# Nanobody swaps against a DinB superfamily protein

The target is a DinB superfamily protein from Chloroflexota.

Target sequence: MNMKHHILAALREVFGQWEDLLDSLSEAQITAPLAPSEWSVKDVIAHLWIWQQRSLARSEAARLDREPVYPDWPVAGDPDGEGGADPVNDWIHATYQDASWASLRQEWRAGFIRLLNSAKQIPERDLLDGSRHAWLNGYSMADVLIGSYDHHKEHLDGLREWLREHRQEL

Starting nanobody, numbered sequentially along the chain: EVQLVESGGRLVRTGGSLRLSCAASGSIALVDKLGWFRQAPGKEREVVALIRRYSSSTWHADFVKGRFTISRDNAKNTVYLQMNSLKPEDTAVYYCAAKLWYGRFEYWGQGTQVTVSS

The predicted pose of the binder on its target:
């Protein structure tokens, strides 16, 4: 069984696919609204970066056998609760809409690499065990990593579809 | 822009079953979630079930768990609500709605009436 190897390989693959896509776009394309959304590719990257900080906190907690220290966002409520993501997403947009693209891309890239390096250090048995960390409420650390992969993959697939739909307008 | 067209609402007897459909079209690439809401006379609109566009993830309100199932057909860009063991309190206008990434549910169908008789 090398499930850990497969999960890490999937994360590396989606990271590479994002890097390739971002390299194919001009900064004008990165910052333009993805109509009908007011959000741009830059906003999507800020969103992915900020939310993945929670995955990183969980991975570090698992690696160090401690409870996670989550980022302290200035947003009331439970981010994991129903409807709790909306205020966080509003805060991300308001906070980073004027940030430079180069800076946001660098932060996203560094955070992703930190997650990969952190997860690599968790033994496979601990990674796959859904009862290993009480603070995961029955989920395994593998479920957290798969969730981070799914989150990146979903936005990648949507952006690729959007670009196909809008090729003829260029 | 996202267009949503519901169909399938009708009169059914208590204990009966019904399947609602919602066809999505337009600029749907950035839709995060699709779902069913309902509004009974004199009540506020409430969420019934949600499905993510790009994953298998679904959510159902407690008052319909075990009775209603949301699903989708990606090839047709269509979302379904299978409604079983219908009760008179399920009588409402059912709306299909879509939420873009980072947004709220901003796109709505015109609604389809479901009436459950005793």
């Amino acid at each position: 069984m090398n499930m850990k190897h497969h999960i890490l390989a999937a994360l590396r693959e989606v990271f590479g696919q994002w890097e390739d896509l971002l390299d194919s776009l001009s900064e004008a394309q990165i910052t333009a609204p993805l109509a009908p959304s007011e959000w741009s590719v830059k906003d999507v990257i800020a969103h992915l970066w900020i939310w993945q900080q929670r995955s990183l906190a969980r991975s570090e907690a698992a690696r160090l056998d401690r409870e996670p220290v989550y980022p302290d966002w200035p947003v009331a409520g439970d981010p994991d609760g129903e409807g709790g993501a909306d205020p966080v997403n509003d805060w991300i947009h308001a906070t980073y809409q004027d940030a430079s693209w180069a800076s946001l891309r660098q932060e996203w890239r560094a955070g992703f690499i930190r997650l990969l390096n952190s997860a690599k250090q968790i033994p496979e048995r601990d990674l796959l065990d859904g009862s290993r960390h009480a603070w995961l409420n029955g989920y395994s650390m593998a479920d957290v990593l798969i969730g981070s992969y799914d989150h990146h993959k979903e936005h990648l697939d949507g952006l690729r579809e959007w670009l196909r739909e809008h090729r003829q307008e260029l | 822009e996202v267009q949503l067209v519901e169909s399938g609402g009708r009169l059914v007897r208590t204990g009966g079953s019904l399947r609602l459909s919602c066809a999505a079209s337009g600029s749907i690439a950035l839709v995060d979630k699709l779902g069913w809401f309902r509004q009974a006379p004199g009540k506020e609109r409430e969420v019934v079930a949600l499905i993510r566009r790009y994953s298998s993830s679904t959510w159902h309100a407690d008052f319909v768990k075990g009775r209603f199932t949301i699903s989708r057909d990606n090839a047709k860009n269509t979302v379904y609500l299978q409604m079983n063991s219908l009760k008179p309190e399920d009588t409402a206008v059912y709306y299909c709605a879509a939420k873009l990434w980072y947004g709220r549910f901003e796109y709505w169908g015109q609604g389809t009436q479901v009436t459950v008789s005793s």

All structures and binding outcomes here are computed estimates, and none has been tested at the bench.

Round 1. Is W101T, in the nanobody's CDR3 loop, likely to hurt the interaction? Result: yes, predicted binding falls sharply. W101 rests against the target's helical residues V44, H155 and G158. With threonine, the nanobody cannot be placed reliably, probably because so small a side chain leaves that surface uncovered. The starting design remains the template, the best version so far.

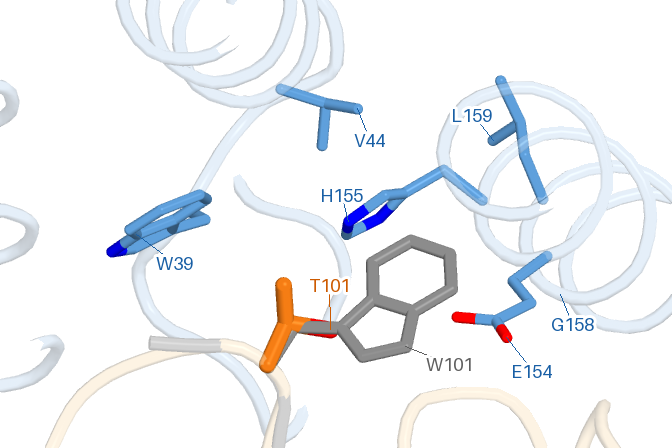
W101T near target W39, V44, E154, H155, G158 and L159, with the old side chain gray, the new one orange and target residues blue. The close-ups each come from a single predicted structure, whose polar contacts are dashed; some don't hold up in repeat predictions, and the text doesn't count them.

Round 2. In which direction does L100I, also in CDR3, push binding? Result: nowhere much; the prediction stays put. Isoleucine lies against the target's loop residues P36 and S37 just as leucine does, which suggests that either shape serves at this size. The template keeps L100.

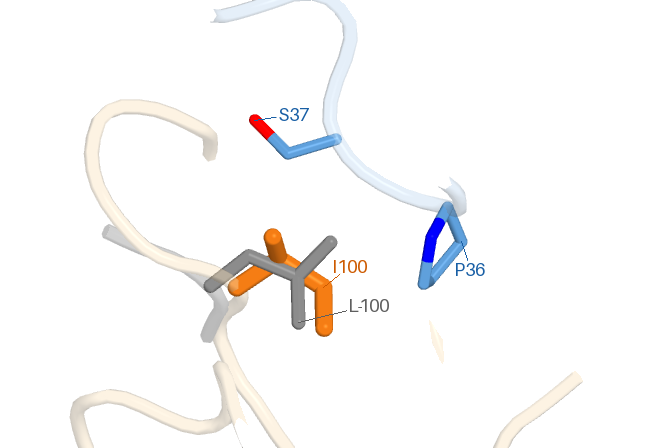
L100I beside target P36 and S37.

Round 3. True or false: R104N in CDR3 strengthens binding. Result: false; modeled binding gets weaker. R104 leans on target D86 and forms salt bridges with both D86 and D90. Asparagine is short and neutral, so it cannot pair with those charges, and the model finds no dependable binding arrangement. R104 stays.

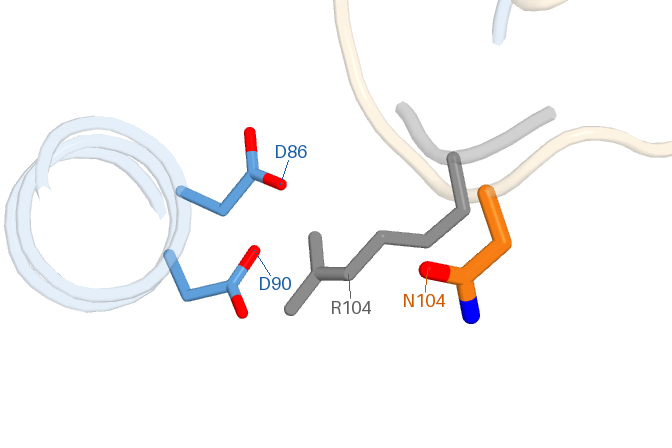
R104N with target D86 and D90.

Round 4. Is the CDR3 swap Y102P likely to harm the interaction? Result: yes, it is expected to. Tyrosine touches target W39, H47, N89 and H155, while proline reaches only W39. Nearby, the binder's W101 gains target H47 but loses G158, and its L100 loses target S37. Proline removes the aromatic ring and may also bend the loop, and the swap is dropped.

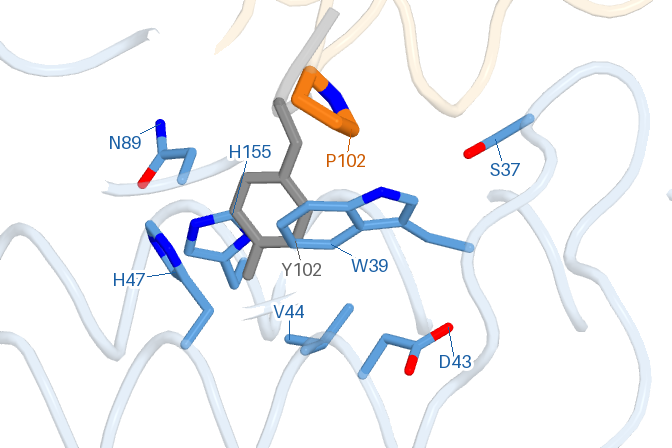
Y102P among target S37, W39, D43, V44, H47, N89 and H155.

Round 5. Which way does Y102F move binding? Result: upward, by a large predicted margin. Phenylalanine keeps the tyrosine's contacts and adds target V44. The two side chains differ only by a hydroxyl, so this site seems to welcome the ring more without its polar tip. Y102F enters the template.

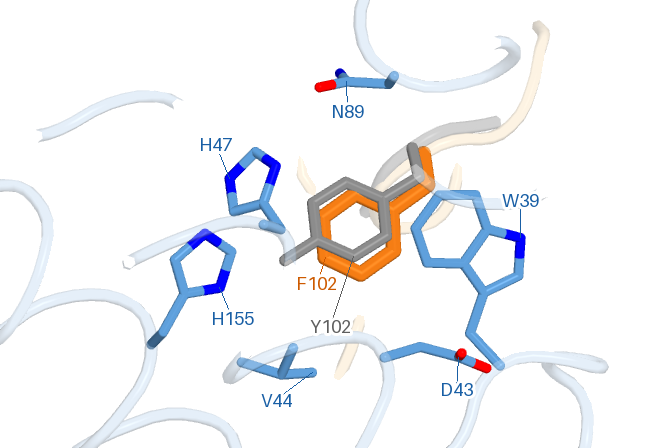
Y102F among target W39, D43, V44, H47, N89 and H155.

Round 6. True or false: W101F strengthens binding. Result: true, computed binding improves. The smaller ring keeps target H155 and exchanges V44 and G158 for E154. Elsewhere on the binder, L30 now meets target G158, D32 comes close to the like-charged target E154, and K99 loses its salt bridge to target D86. A better overall fit may outweigh those apparent electrostatic costs. W101F is carried forward.

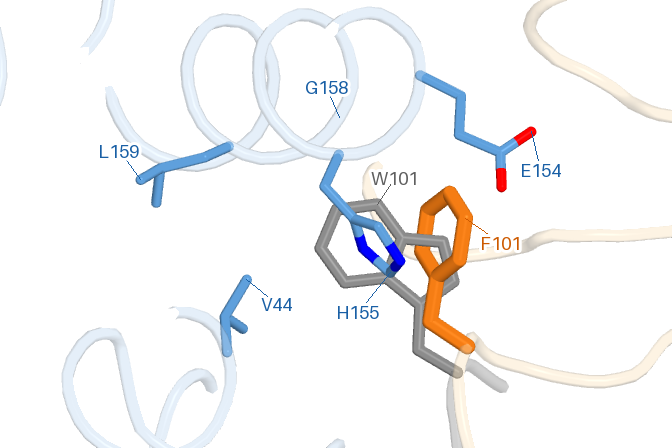
W101F with target V44, E154, H155, G158 and L159.

Round 7. On this updated template, is R104N likely to hurt? Result: yes, the predicted loss is large. Arginine's salt bridges to target D86 and D90 disappear, and asparagine makes no lasting contact in their place. Those two aspartates sit about one helical turn apart, a spacing that plausibly suits a long, positive side chain with a broad tip. R104 stays.

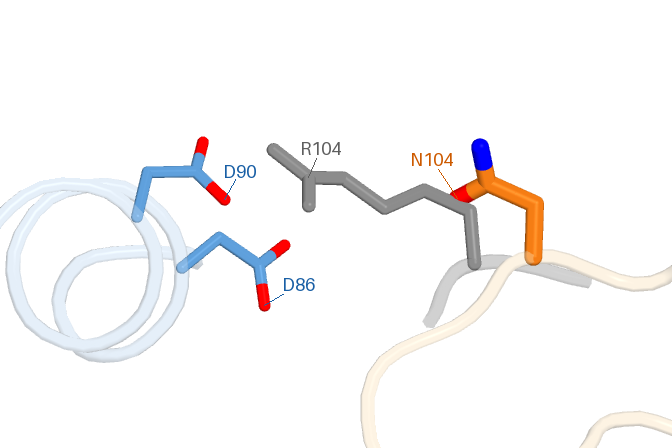
R104N beside target D86 and D90.

Round 8. In which direction does F102Y push binding? Result: downward, in the model. Both rings contact target W39, V44, H47 and H155 here, and tyrosine even adds a hydrogen bond to H155. A hydroxyl must shed water to enter an interface, and the new bond may not repay that cost. The template keeps F102.

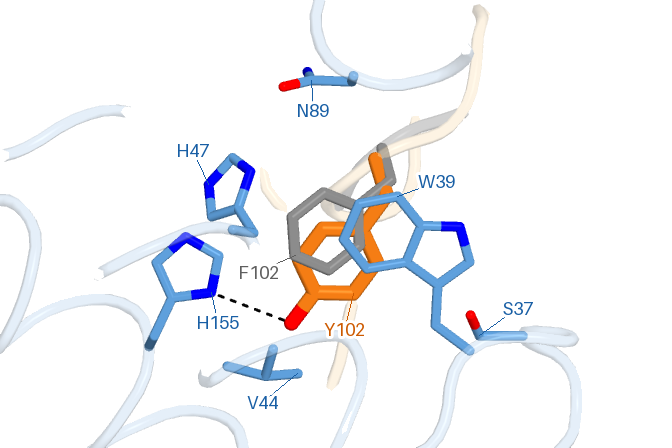
F102Y among target S37, W39, V44, H47, N89 and H155.

Round 9. True or false: Y54R in CDR2 strengthens binding. Result: false; predicted binding is essentially unchanged. Tyrosine lies along target E154, D157 and G158 and hydrogen-bonds to E161. Arginine keeps E154 and D157, gives up G158 and forms a salt bridge with E161. On this acidic helix that looks like an even trade, and Y54 remains.

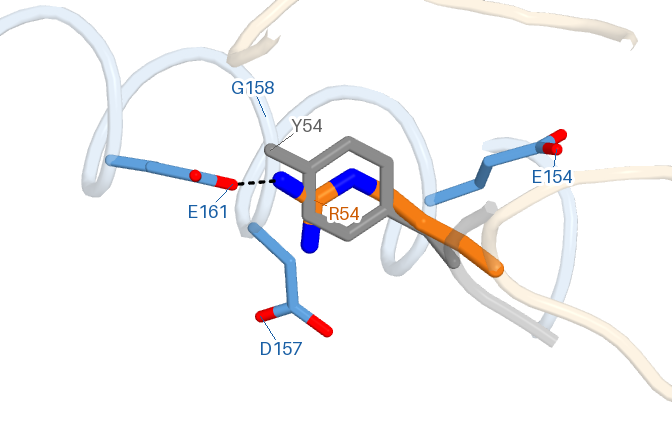
Y54R along target E154, D157, G158 and E161.

Round 10. Should we expect L100T to hurt the interaction? Result: yes, modeled binding weakens. Threonine has no consistent contact with the target, whereas leucine covers P36 and S37. The binder's D32 also moves out of range of target E154, but any relief from repulsion seems too little to offset the lost packing. L100 stays.

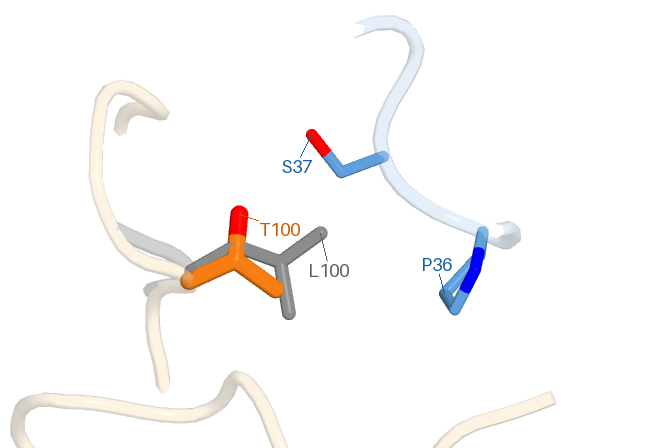
L100T beside target P36 and S37.

Round 11. Which way does Y54L move binding? Result: steeply downward, by prediction. Leucine retains only target E154, losing D157, G158 and the hydrogen bond to E161. The binder's K99 regains its salt bridge to target D86 without rescuing the design. Leucine probably lacks the reach and polar end that this stretch of helix rewards, and the template is unchanged.

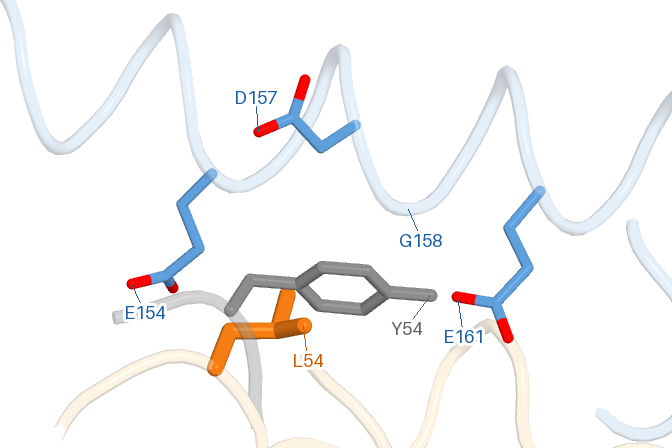
Y54L along target E154, D157, G158 and E161.

Round 12. True or false: Y54I strengthens binding. Result: false; computed binding gets much weaker. Isoleucine also touches only target E154, and the binder's L30 slips off target G158. Tyrosine and arginine both extend to target E161 while leucine and isoleucine do not, which points to the value of spanning the helix. Y54 stays.

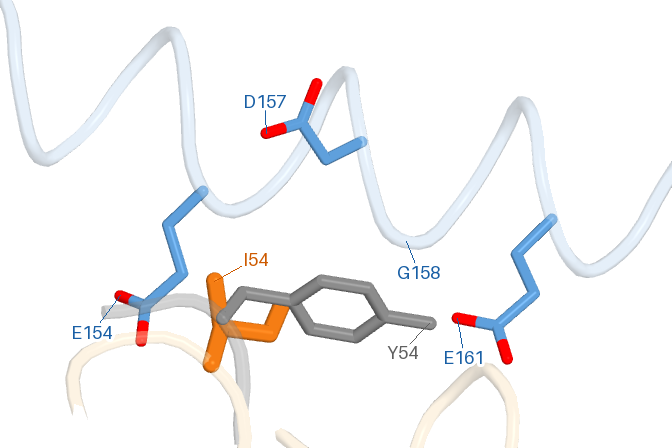
Y54I along target E154, D157, G158 and E161.

Round 13. Is R53K in CDR2 likely to hurt the interaction? Result: no, it is predicted to stay about the same. Lysine preserves the salt bridge with target E161, so positive charge appears to matter more than which residue supplies it. The template keeps R53.

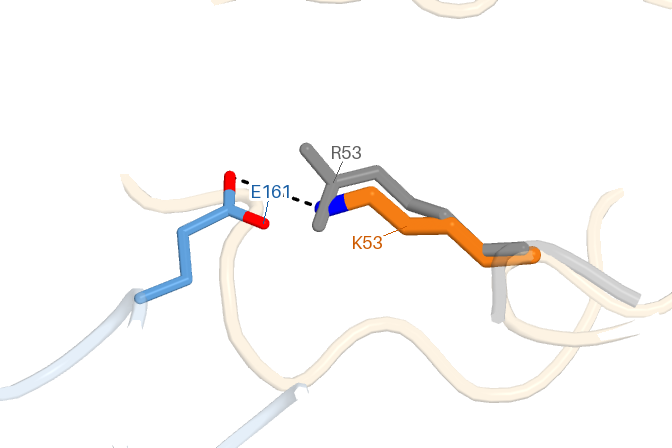
R53K beside target E161.

Round 14. In which direction does L100V push binding? Result: far downward, in the model. Valine only grazes target P36 and S37, where leucine sits snugly. Since isoleucine is tolerated and the shorter valine and threonine are not, length is the likely requirement. The contacts do not show why valine costs more than threonine. L100 stays.

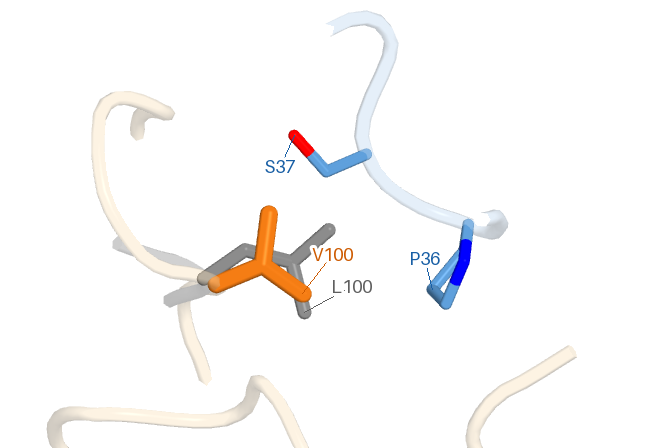
L100V beside target P36 and S37.

Round 15. True or false: D32E in CDR1 strengthens binding. Result: true, predicted binding improves. Aspartate and glutamate both place a negative charge near the target's negative E154, so the contacts leave this gain unexplained. The longer side chain might have more freedom to position its charge, but that is a guess. D32E joins the template.

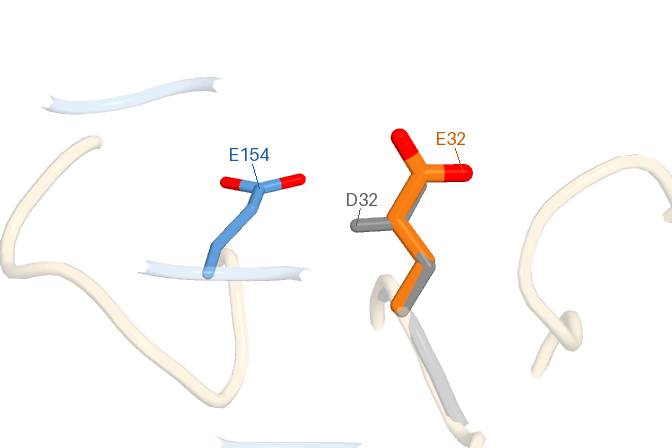
D32E beside target E154.

Round 16. Is F101W likely to harm the interaction on this template? Result: yes, expected binding drops. Tryptophan recovers target V44 and G158 and leaves E154. On the binder, K99 bridges to target D86 again and E32 is no longer near target E154, but L30 loses target G158. The charge changes look helpful, so the larger ring may be spoiling the fit, perhaps by displacing L30. F101 stays.

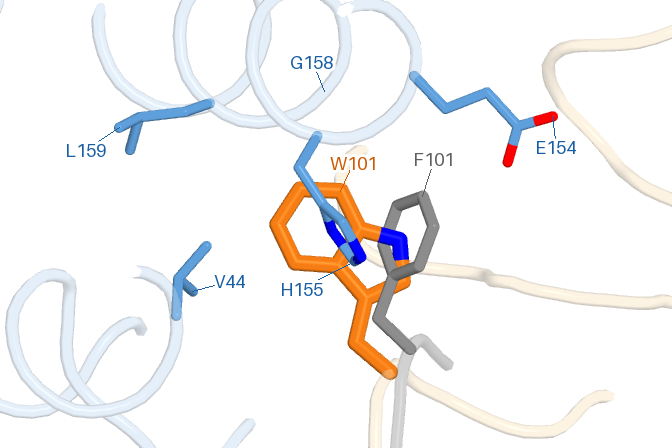
F101W with target V44, E154, H155, G158 and L159.

Round 17. Which way does R52K in CDR2 move binding? Result: neither way; the estimate holds about level. Arginine and lysine each form a salt bridge with target E154, and either positive side chain seems adequate. The template keeps R52.

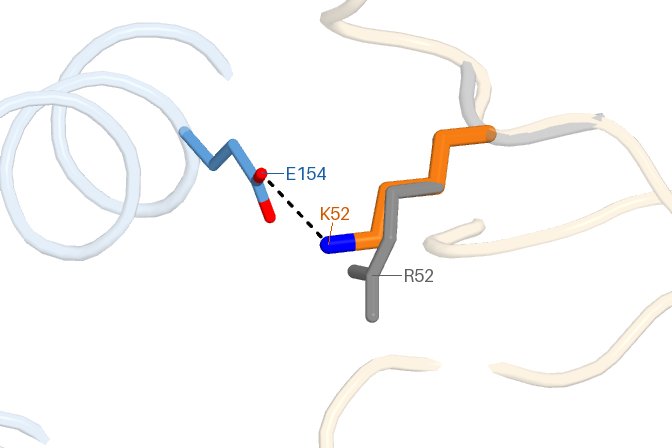
R52K beside target E154.

Round 18. True or false: with E32 in the template, Y54R strengthens binding. Result: false; modeled binding is about the same. Arginine again lets go of target G158 and replaces the hydrogen bond to E161 with a salt bridge. The binder's E32 also ends up clear of target E154, with no net benefit. Y54 remains.

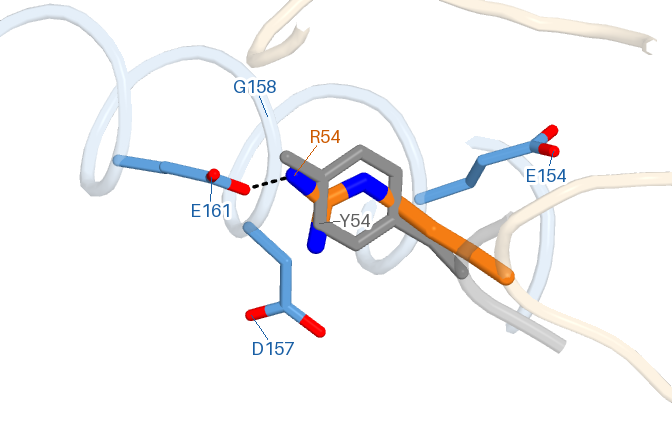
Y54R with target E154, D157, G158 and E161.

The best design in the series carries D32E, W101F and Y102F. It is predicted to bind far better than the starting nanobody, and its interface is modeled with confidence.

Final sequence: EVQLVESGGRLVRTGGSLRLSCAASGSIALVEKLGWFRQAPGKEREVVALIRRYSSSTWHADFVKGRFTISRDNAKNTVYLQMNSLKPEDTAVYYCAAKLFFGRFEYWGQGTQVTVSS

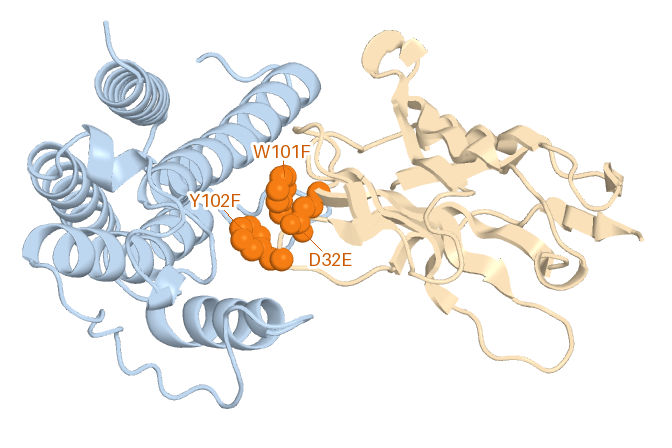
The whole final complex, with the target pale blue, the nanobody pale orange and the side chains that differ from the start as orange spheres.

So what does this target want from a binder? In CDR3, the predictions favor three hydrophobic residues in a row and a nearby positive charge. Position 100 does best with leucine or isoleucine, long enough to reach target P36 and S37. Phenylalanine is preferred at 101, against target E154 and H155, and at 102, against target W39, V44, H47 and H155. Arginine at 104 pairs with target D86 and D90.

Along the target's acidic helix, the predictions favor arginine or lysine at binder positions 52 and 53, facing target E154 and E161, and tyrosine or arginine at 54 to reach E161. In CDR1, glutamate is preferred to aspartate at 32, for unclear reasons. The binder's S27, A29 and L30 add packing against target L34, P36, G158, E161 and W162, though no round varies them.

The swaps to avoid, by these estimates, are mostly those that shorten a contacting side chain: leucine or isoleucine at 54, valine or threonine at 100, threonine at 101, proline at 102 and asparagine at 104. Extra size can cost too, since tryptophan at 101 and tyrosine at 102 both trail plain phenylalanine in predicted binding, even when a salt bridge or hydrogen bond comes with them.